A phenylalanine near the amino terminus of the target, a four-helix bundle protein, sits at the centre of the site studied here, touched by two loops of the starting nanobody (VHH). Beside it lies a hydrophobic patch formed by neighbouring helices and bordered by charged and hydroxyl-bearing side chains.

Target sequence: MQNEKEKFKKDFIKRLISFSLRTLDFCKIDTKDRRLWVVINQLIRSATSIGANVVEAKSSSSRRDYIKFFEIALKSANETKYWLILIKELVSDKNKAEELLAEVDEISKIIGSSVLTLKGKK

Starting nanobody: QLQLVESGGGLVQAGGSMRLSCAASGFTYIKYMGWHRQAPGKQRELVAKIYRGDTEYDDSVKGRFTISRDNTKNTVYLQMNSLKVEDTAVYYCAATEMNLFSSGTYWGQGTQVTVSS

Predicted structure:
Amino acid sequence: MQNEKEKFKKDFIKRLISFSLRTLDFCKIDTKDRRLWVVINQLIRSATSIGANVVEAKSSSSRRDYIKFFEIALKSANETKYWLILIKELVSDKNKAEELLAEVDEISKIIGSSVLTLKGKK
Amino acid sequence: QLQLVESGGGLVQAGGSMRLSCAASGFTYIKYMGWHRQAPGKQRELVAKIYRGDTEYDDSVKGRFTISRDNTKNTVYLQMNSLKVEDTAVYYCAATEMNLFSSGTYWGQGTQVTVSS
Repeated sequence: MQNEKEKFKKDFIKRLISFSLRTLDFCKIDTKDRRLWVVINQLIRSATSIGANVVEAKSSSSRRDYIKFFEIALKSANETKYWLILIKELVSDKNKAEELLAEVDEISKIIGSSVLTLKGKK
Repeated sequence: QLQLVESGGGLVQAGGSMRLSCAASGFTYIKYMGWHRQAPGKQRELVAKIYRGDTEYDDSVKGRFTISRDNTKNTVYLQMNSLKVEDTAVYYCAATEMNLFSSGTYWGQGTQVTVSS
């Protein structure tokens, strides 16, 4: 029987995968605006990088490297917020962009708090 | 500094309604917010908690109490309808801060709810 904290960890990985997939689905924007293509490419890279770095941390060989992967995930989450803010101004489906923004904001808070705990800053 | 500030308690007649509010400040990430209560001579018990829209209620309050959360204000509310004398208690706001490696539950100072017949 898993305690609540272990369930939270397992669910968090699933949450990151879901966020990546929802972002990819959102990025199925059919447009001729080349500037939107640049933002879409950056959003895809940063959004999928969050989960990738959290998963890669499991294979790290030192505590320093372990923490570094979470720090990269955090930076990727914050970058994703920026790209979502930009793309929201360029698309008609602002509600979907706002949903993704709310989710990545929460994700970034969880990762950020976790980095502080790993560094002994609670 | 981490802080939970409750408001809205007081005296109400049986059958009446009351709304409690609790504002949280200083937290990085709050997973659960909720309400517990402690009647005189009893242990503190869960009344309601909320996470991402998922709610949990004690059986004694289902259908009468509604919990809601405004994440933009980091505020949780408890709408209490059809109040009974047995609902009389000190109501405590609770917030569970959680991350991948640690968790902790924080409590407000409590607000008295008194239901008279």

Numbering is sequential along each chain and follows no antibody scheme. The central phenylalanine is target F8. Every change is made in the nanobody, and each mutant is compared with its parent, the best design up to that point. All structures and binding effects are computed estimates that only experiment could confirm.

## Mutant 1: one change in each loop

Y29I/R52H/F101M alters all three binding loops. In CDR1, Y29 lies against target F8 and I110 and hydrogen-bonds to E106. In CDR2, R52 forms salt bridges with target E103 and E106. In CDR3, F101 rests among target K9, Y66, F70, S114 and L118. The mutant is predicted to bind far worse. It cannot be placed reliably on the target, so no particular lost contact can be blamed.

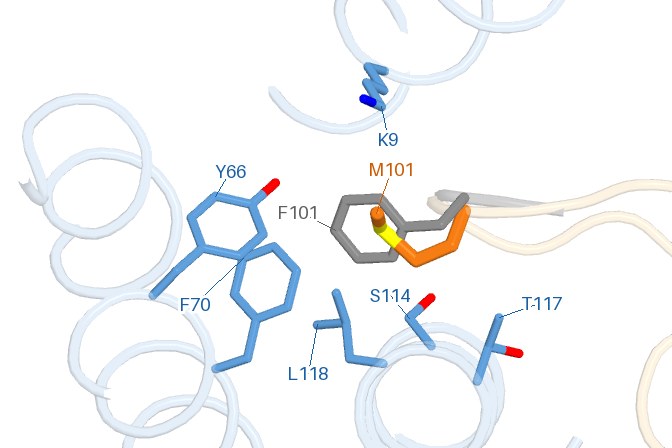
F101M, with the old side chain gray, the new one orange, and target residues including Y66, F70 and L118 blue. Each close-up shows one of several predicted models, with close polar atoms joined by dashes; a bond that most other predictions lack is treated as absent in the text.

## Mutant 2: two rings and a glutamine

K31Y/R52Q/L100W replaces R52, the CDR1 lysine that pairs with target E4, and the CDR3 leucine seated against target F8, F12, F70 and I110. Predicted affinity is essentially unchanged, and the parent stays. W100 reaches target I13, V54 and K58, and Y31 lies on target F8, but Q52 only grazes target R15. Added packing may offset the lost salt bridges.

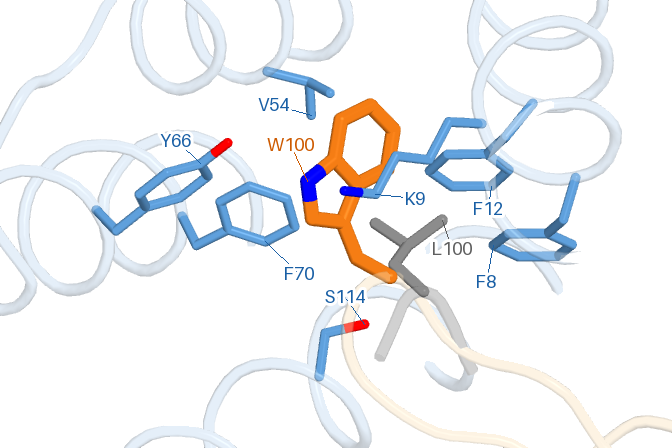
L100W among target F8, F12, V54 and F70.

## Mutant 3: glycine beside tryptophan

Y29F/N99G/L100W combines the same tryptophan with removal of the Y29 hydroxyl, which bonds to target E106, and the N99 side chain in CDR3, which bonds to target S113 and T117. This mutant underperforms in silico. W100 finds much the same pocket, but G99 makes none of the asparagine's hydrogen bonds, a plausible source of the loss.

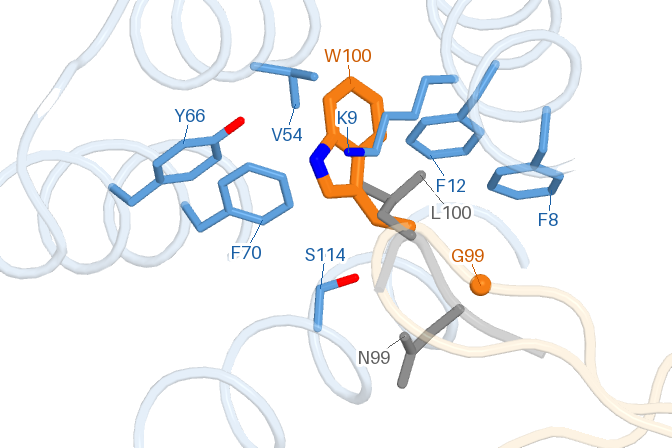
L100W and N99G with target F8, F12, F70 and S114.

## Mutant 4: two rings and a charge reversal

In K31Y/E97R/L100W, the lysine paired with target E4 and the leucine in the hydrophobic patch change together with CDR3 residue E97, which has no lasting contact. The mutant is predicted to bind better and becomes the parent. Y31 covers target F8 and I110. W100 fits among target K9, F12, I13, V54, K58 and F70 and hydrogen-bonds to Y66, as an indole can and a leucine side chain cannot. R97 merely brushes target S113. Since mutant 2 has the same two rings, the advantage over it presumably comes from keeping R52, introducing R97, or both.

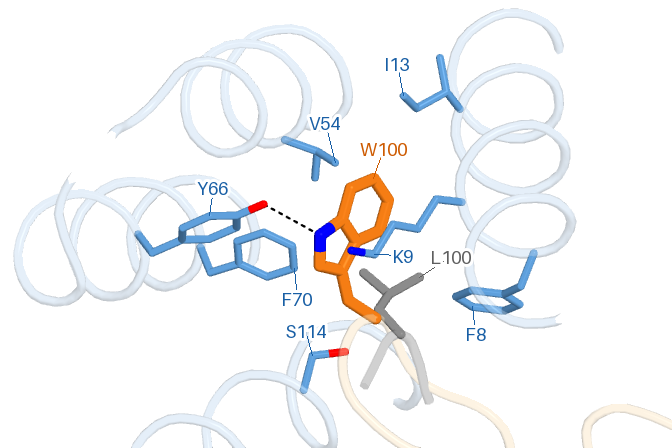
L100W with target I13, V54, Y66 and F70.

## Mutant 5: the neighbours of target F8

Y31K/M98L restores lysine in place of the tyrosine on target F8 and I110, and replaces a CDR3 methionine that also touches F8. Predicted affinity is lower. L98 still meets target F8, whereas K31 hardly reaches it, suggesting that a ring at position 31 suits this nonpolar surface better than a flexible cation.

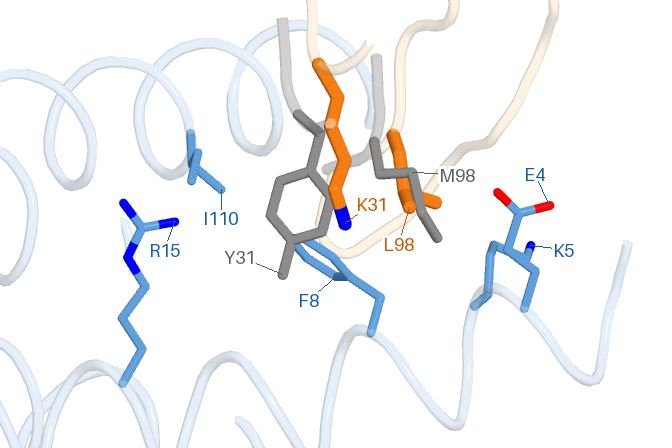
M98L and Y31K near target E4, F8 and I110.

## Mutant 6: redistributing tyrosines

Y29T/I30Y/Y51Q changes Y29, which now lies along target K109, I110 and S113, together with I30 in CDR1 and Y51 in CDR2, which skim target E106 and R15 respectively. The mutant is predicted to bind more weakly. T29 touches only target E106, Q51 makes glancing contacts, and Y30 finds no stable partner. A ring at position 30 apparently cannot stand in for one at 29.

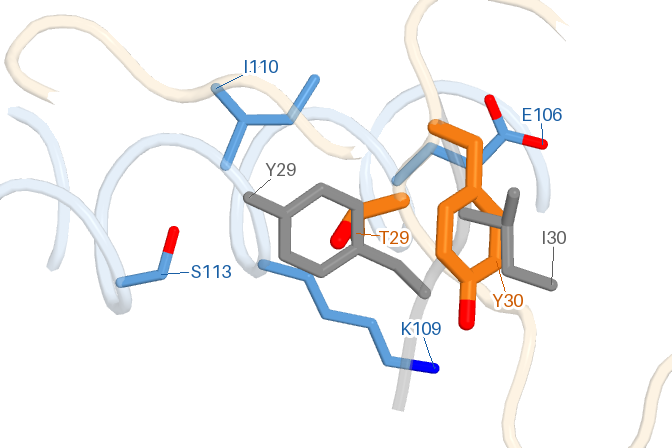
Y29T and I30Y beside target E106, K109, I110 and S113.

## Mutant 7: removing polar groups

T28V/Y29F/R97G affects CDR1 residue T28, whose backbone bonds to target K109, as well as Y29, which bonds to target S113, and R97, which brushes that serine. The mutant is predicted to bind about as well as the parent and is not kept. V28 and G97 make no lasting contact, while F29 stays on the helix and Y51 gains hydrogen bonds to target R15 and E106. The hydroxyl at position 29 seems dispensable.

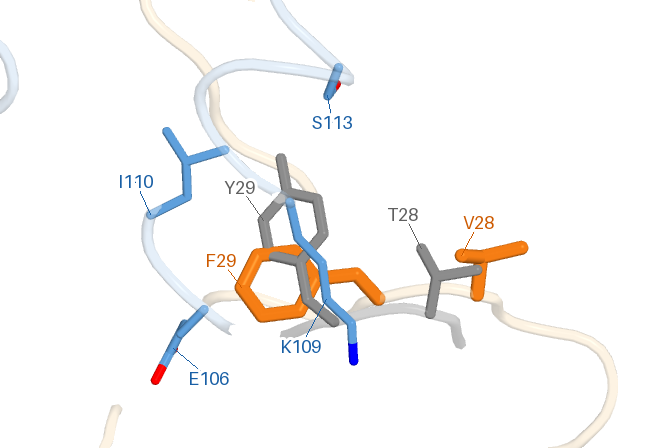
Y29F and T28V with target E106, K109, I110 and S113.

## Mutant 8: glutamates in CDR2

Y51E/R52E/S102Q replaces Y51, near target R15; R52, paired with target E103; and CDR3 residue S102, in light contact with target K5 and T117. Predicted affinity is much lower. Q102 bonds to target T117, but both glutamates are largely disengaged. Although target R15 might seem to invite an acid, the nearby E103 and E106 probably repel one.

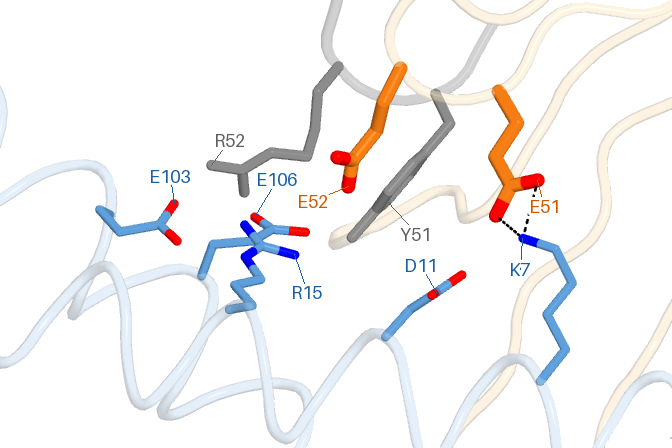
R52E and Y51E near target R15, E103 and E106.

## Mutant 9: polar rings and an acid

Y29H/R52E/F101Y alters the ring along target K109 and I110, the arginine paired with target E103, and the ring against target Y66, S114, T117 and L118. The mutant is predicted to bind worse. Y101 preserves the phenylalanine's contacts, so the likelier causes are E52, which leaves the interface, and H29, which covers less of the helix.

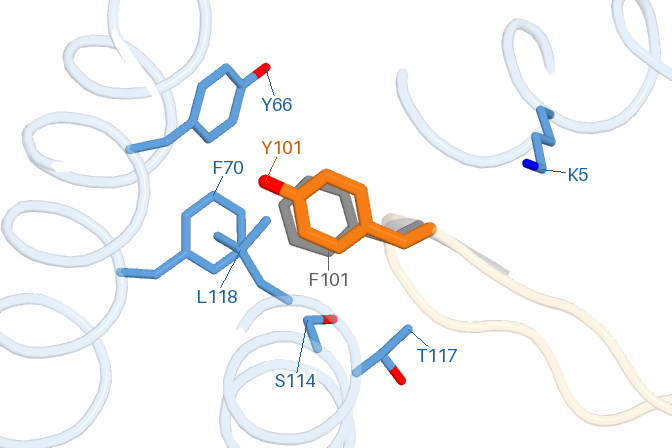
F101Y among target Y66, S114, T117 and L118.

## Mutant 10: positions 29, 98 and 102

Y29F/M98R/S102G removes the hydroxyl bonded to target S113, replaces the methionine on target F8 and trims the serine near target K5 and T117. It outperforms the parent in silico, and all three changes carry forward. F29 spans target E106, K109, I110 and S113, R98 keeps the contact with target F8, and G102 has no firm partner. Y51 bonds to target R15 and E106, but it does so in mutant 7 without a net gain. The benefit may therefore involve positive charge near target E4 or a more pliable CDR3.

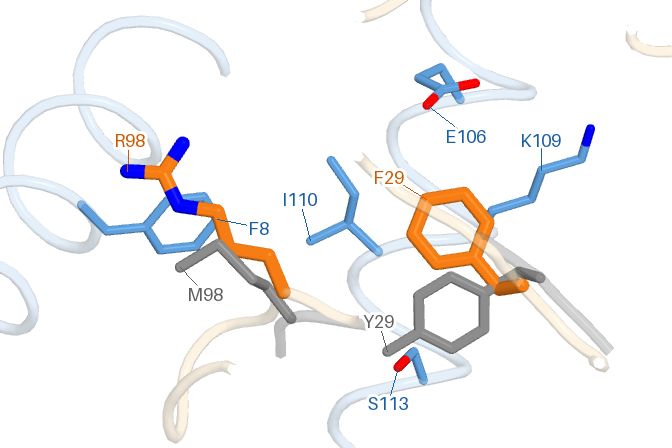
Y29F and M98R near target F8, E106 and I110, with the old binder laid onto the new pose.

## Mutant 11: charges in place of glycines

G53E/G104K adds side chains in CDR2 and CDR3 where neither glycine holds a contact. The mutant is predicted to bind more tightly and becomes the parent. Neither new residue engages the target, although R97 gains a hydrogen bond to target T117. Direct contacts do not explain the gain, which could reflect loop shape or longer-range electrostatics.

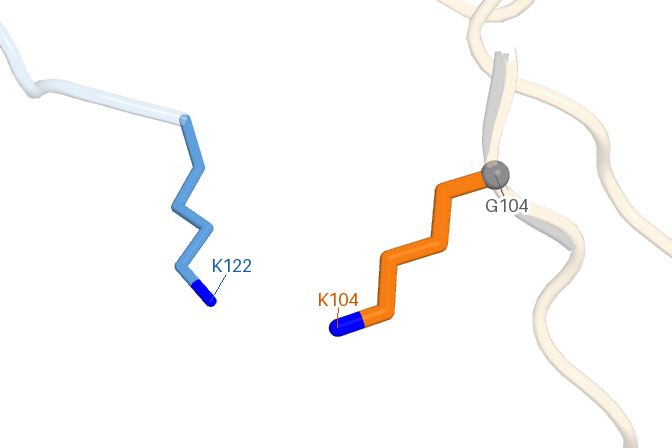
G104K with target K122.

## Mutant 12: charge in CDR3

R98Y/N99D/G102S changes R98, now paired with target E4 while lying on F8; N99, bonded to target S113 and T117; and G102, just within reach of target K5. Predicted affinity is far lower. D99 gains a salt bridge with target K122 but loses the bond to the S113 backbone, probably because aspartate lacks the amide's hydrogen donor. Y98 trades the salt bridge with target E4 for a hydrogen bond, and Y51 releases target R15 and E106. Any of these losses may contribute.

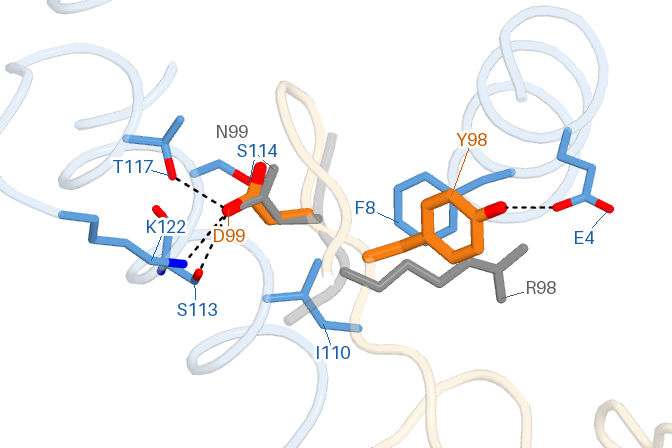
N99D and R98Y with target E4, S113, T117 and K122.

## Mutant 13: around target T117

R97L/N99S/F101H replaces two residues that hydrogen-bond to target T117 and the ring against target Y66, T117 and L118. The mutant underperforms severely in silico. No dependable complex emerges, so the idea that CDR3 loses polar and hydrophobic support together remains conjecture.

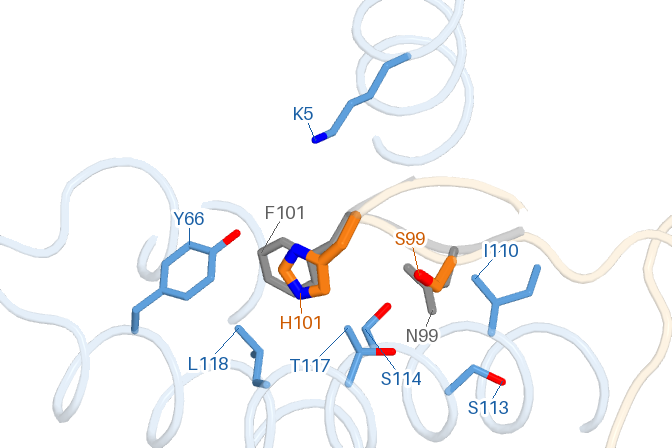
F101H and N99S with target Y66, S113, T117 and L118.

## Mutant 14: two arginines and a larger ring

R52S/R98Y/F101W removes the arginines paired with target E103 and E4 and enlarges the ring beside target Y66 and L118. The mutant is predicted to bind much more weakly. W101 keeps the same neighbours, but the nanobody shifts and neither S52 nor Y98 can form a salt bridge. Lost charge pairing is a plausible cause, though the extra bulk may also matter.

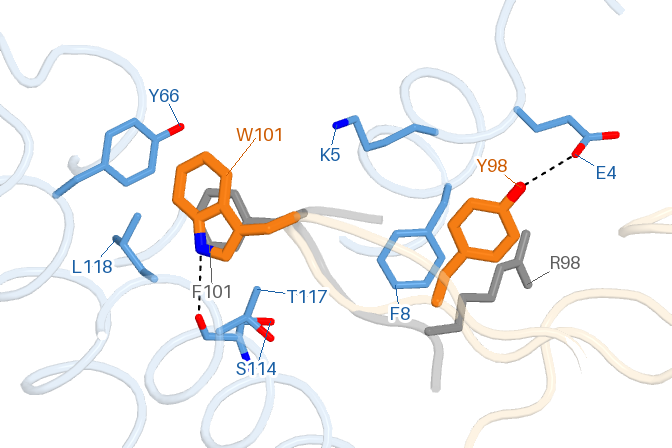
F101W and R98Y with target E4, F8, Y66 and L118.

## Mutant 15: tyrosines flanking the CDR3 tip

R97Y/G102Y replaces the arginine bonded to target T117 and the glycine near target K5. Predicted affinity is sharply lower. Y97 lies against target S113 and K122 and bonds to the latter's backbone, while Y102 makes only slight contact. These contacts hardly account for so large a loss, and the loop may simply accommodate bulky rings poorly here.

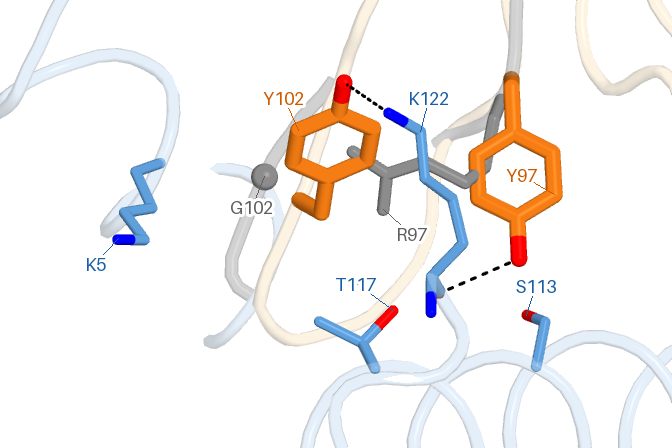
R97Y and G102Y near target K5, S113, T117 and K122.

## Mutant 16: proline in CDR3

Y51F/R98Q/N99P removes the hydroxyl directed at target R15 and E106, the charge paired with target E4, and the amide bonded to target S113 and T117. The mutant is predicted to bind far worse. Its position on the target is uncertain, but all three changes strip polar interactions, and proline may also distort CDR3.

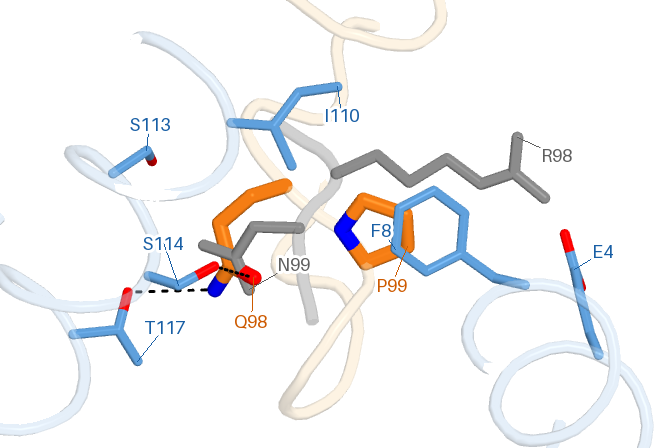
N99P and R98Q with target E4, F8, S113 and T117.

## Mutant 17: a less charged surface

R52I/R98Y/F101M replaces the partners of target E103 and E4 and exchanges the ring on target Y66 and L118 for a flexible chain. In silico, it underperforms by a wide margin. There is no reliable complex to inspect, but the result echoes mutant 14, which lacks the same arginines.

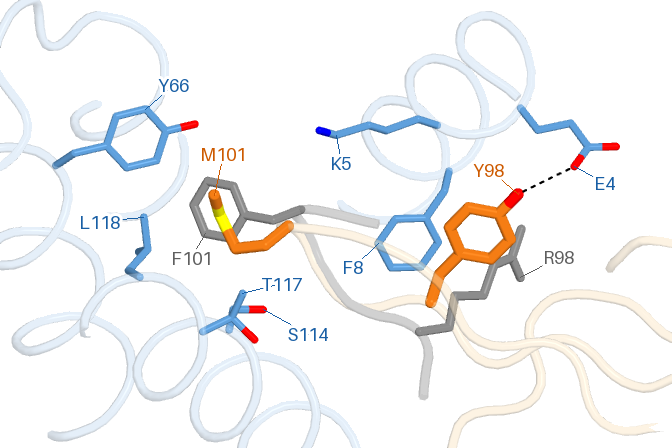
F101M and R98Y with target E4, F8, Y66 and L118.

## Mutant 18: positions 28, 99 and 104

T28W/N99S/K104M changes T28, at the fringe near target L116 and K122; N99, bonded to target S113 and T117; and K104, which has no regular partner. Predicted affinity is much lower. W28 only skims the surface and M104 remains out of contact. S99 still touches target S113 and S114 but forms none of the hydrogen bonds, suggesting that serine is too short to replace the amide.

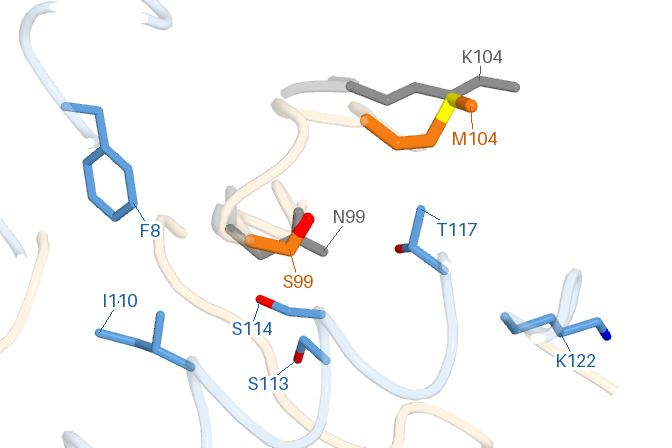
N99S and K104M with target S113, S114 and T117.

## What the target asks of a binder

The best design is mutant 11, which carries Y29F/K31Y/G53E/E97R/M98R/L100W/S102G/G104K. It is predicted to bind far better than the starting nanobody, and its interface is modelled with confidence.

Its sequence: QLQLVESGGGLVQAGGSMRLSCAASGFTFIYYMGWHRQAPGKQRELVAKIYREDTEYDDSVKGRFTISRDNTKNTVYLQMNSLKVEDTAVYYCAATRRNWFGSKTYWGQGTQVTVSS

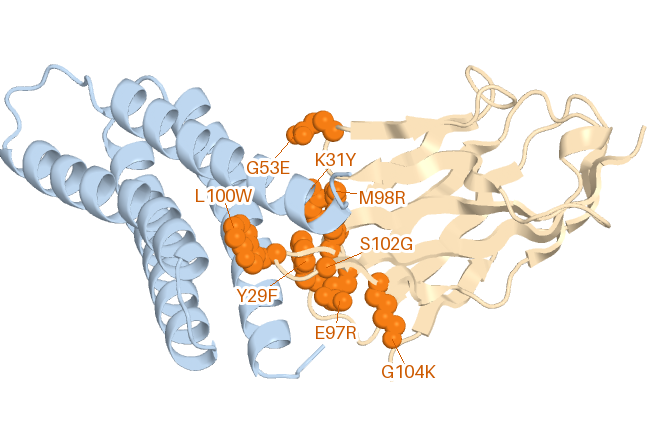
The whole final complex, with the target pale blue, the binder pale orange and side chains that differ from the start as orange spheres.

Because the changes come in groups, preferences at single positions are inferences. The predictions favor an interface built on the CDR3 tip: asparagine at 99 to hydrogen-bond with target S113 and T117, tryptophan at 100 to fill the pocket around target F12, V54 and F70, and phenylalanine at 101 against target Y66 and L118. In CDR1 they favor phenylalanine or tyrosine at 29 and tyrosine at 31, together covering target I110 and F8.

Around this core, they favor arginines at 52 and 98 facing target E103 and E4, and tyrosine at 51 linking target R15 and E106. Nanobody R97, G102, E53 and K104 accompany predicted gains, though their roles are less clear. The changes to avoid are acids at 51 or 52, tyrosine at 98, paired bulky rings at 97 and 102, and the replacements tried for N99 and F101, all of which occur only in mutants with lower predicted affinity.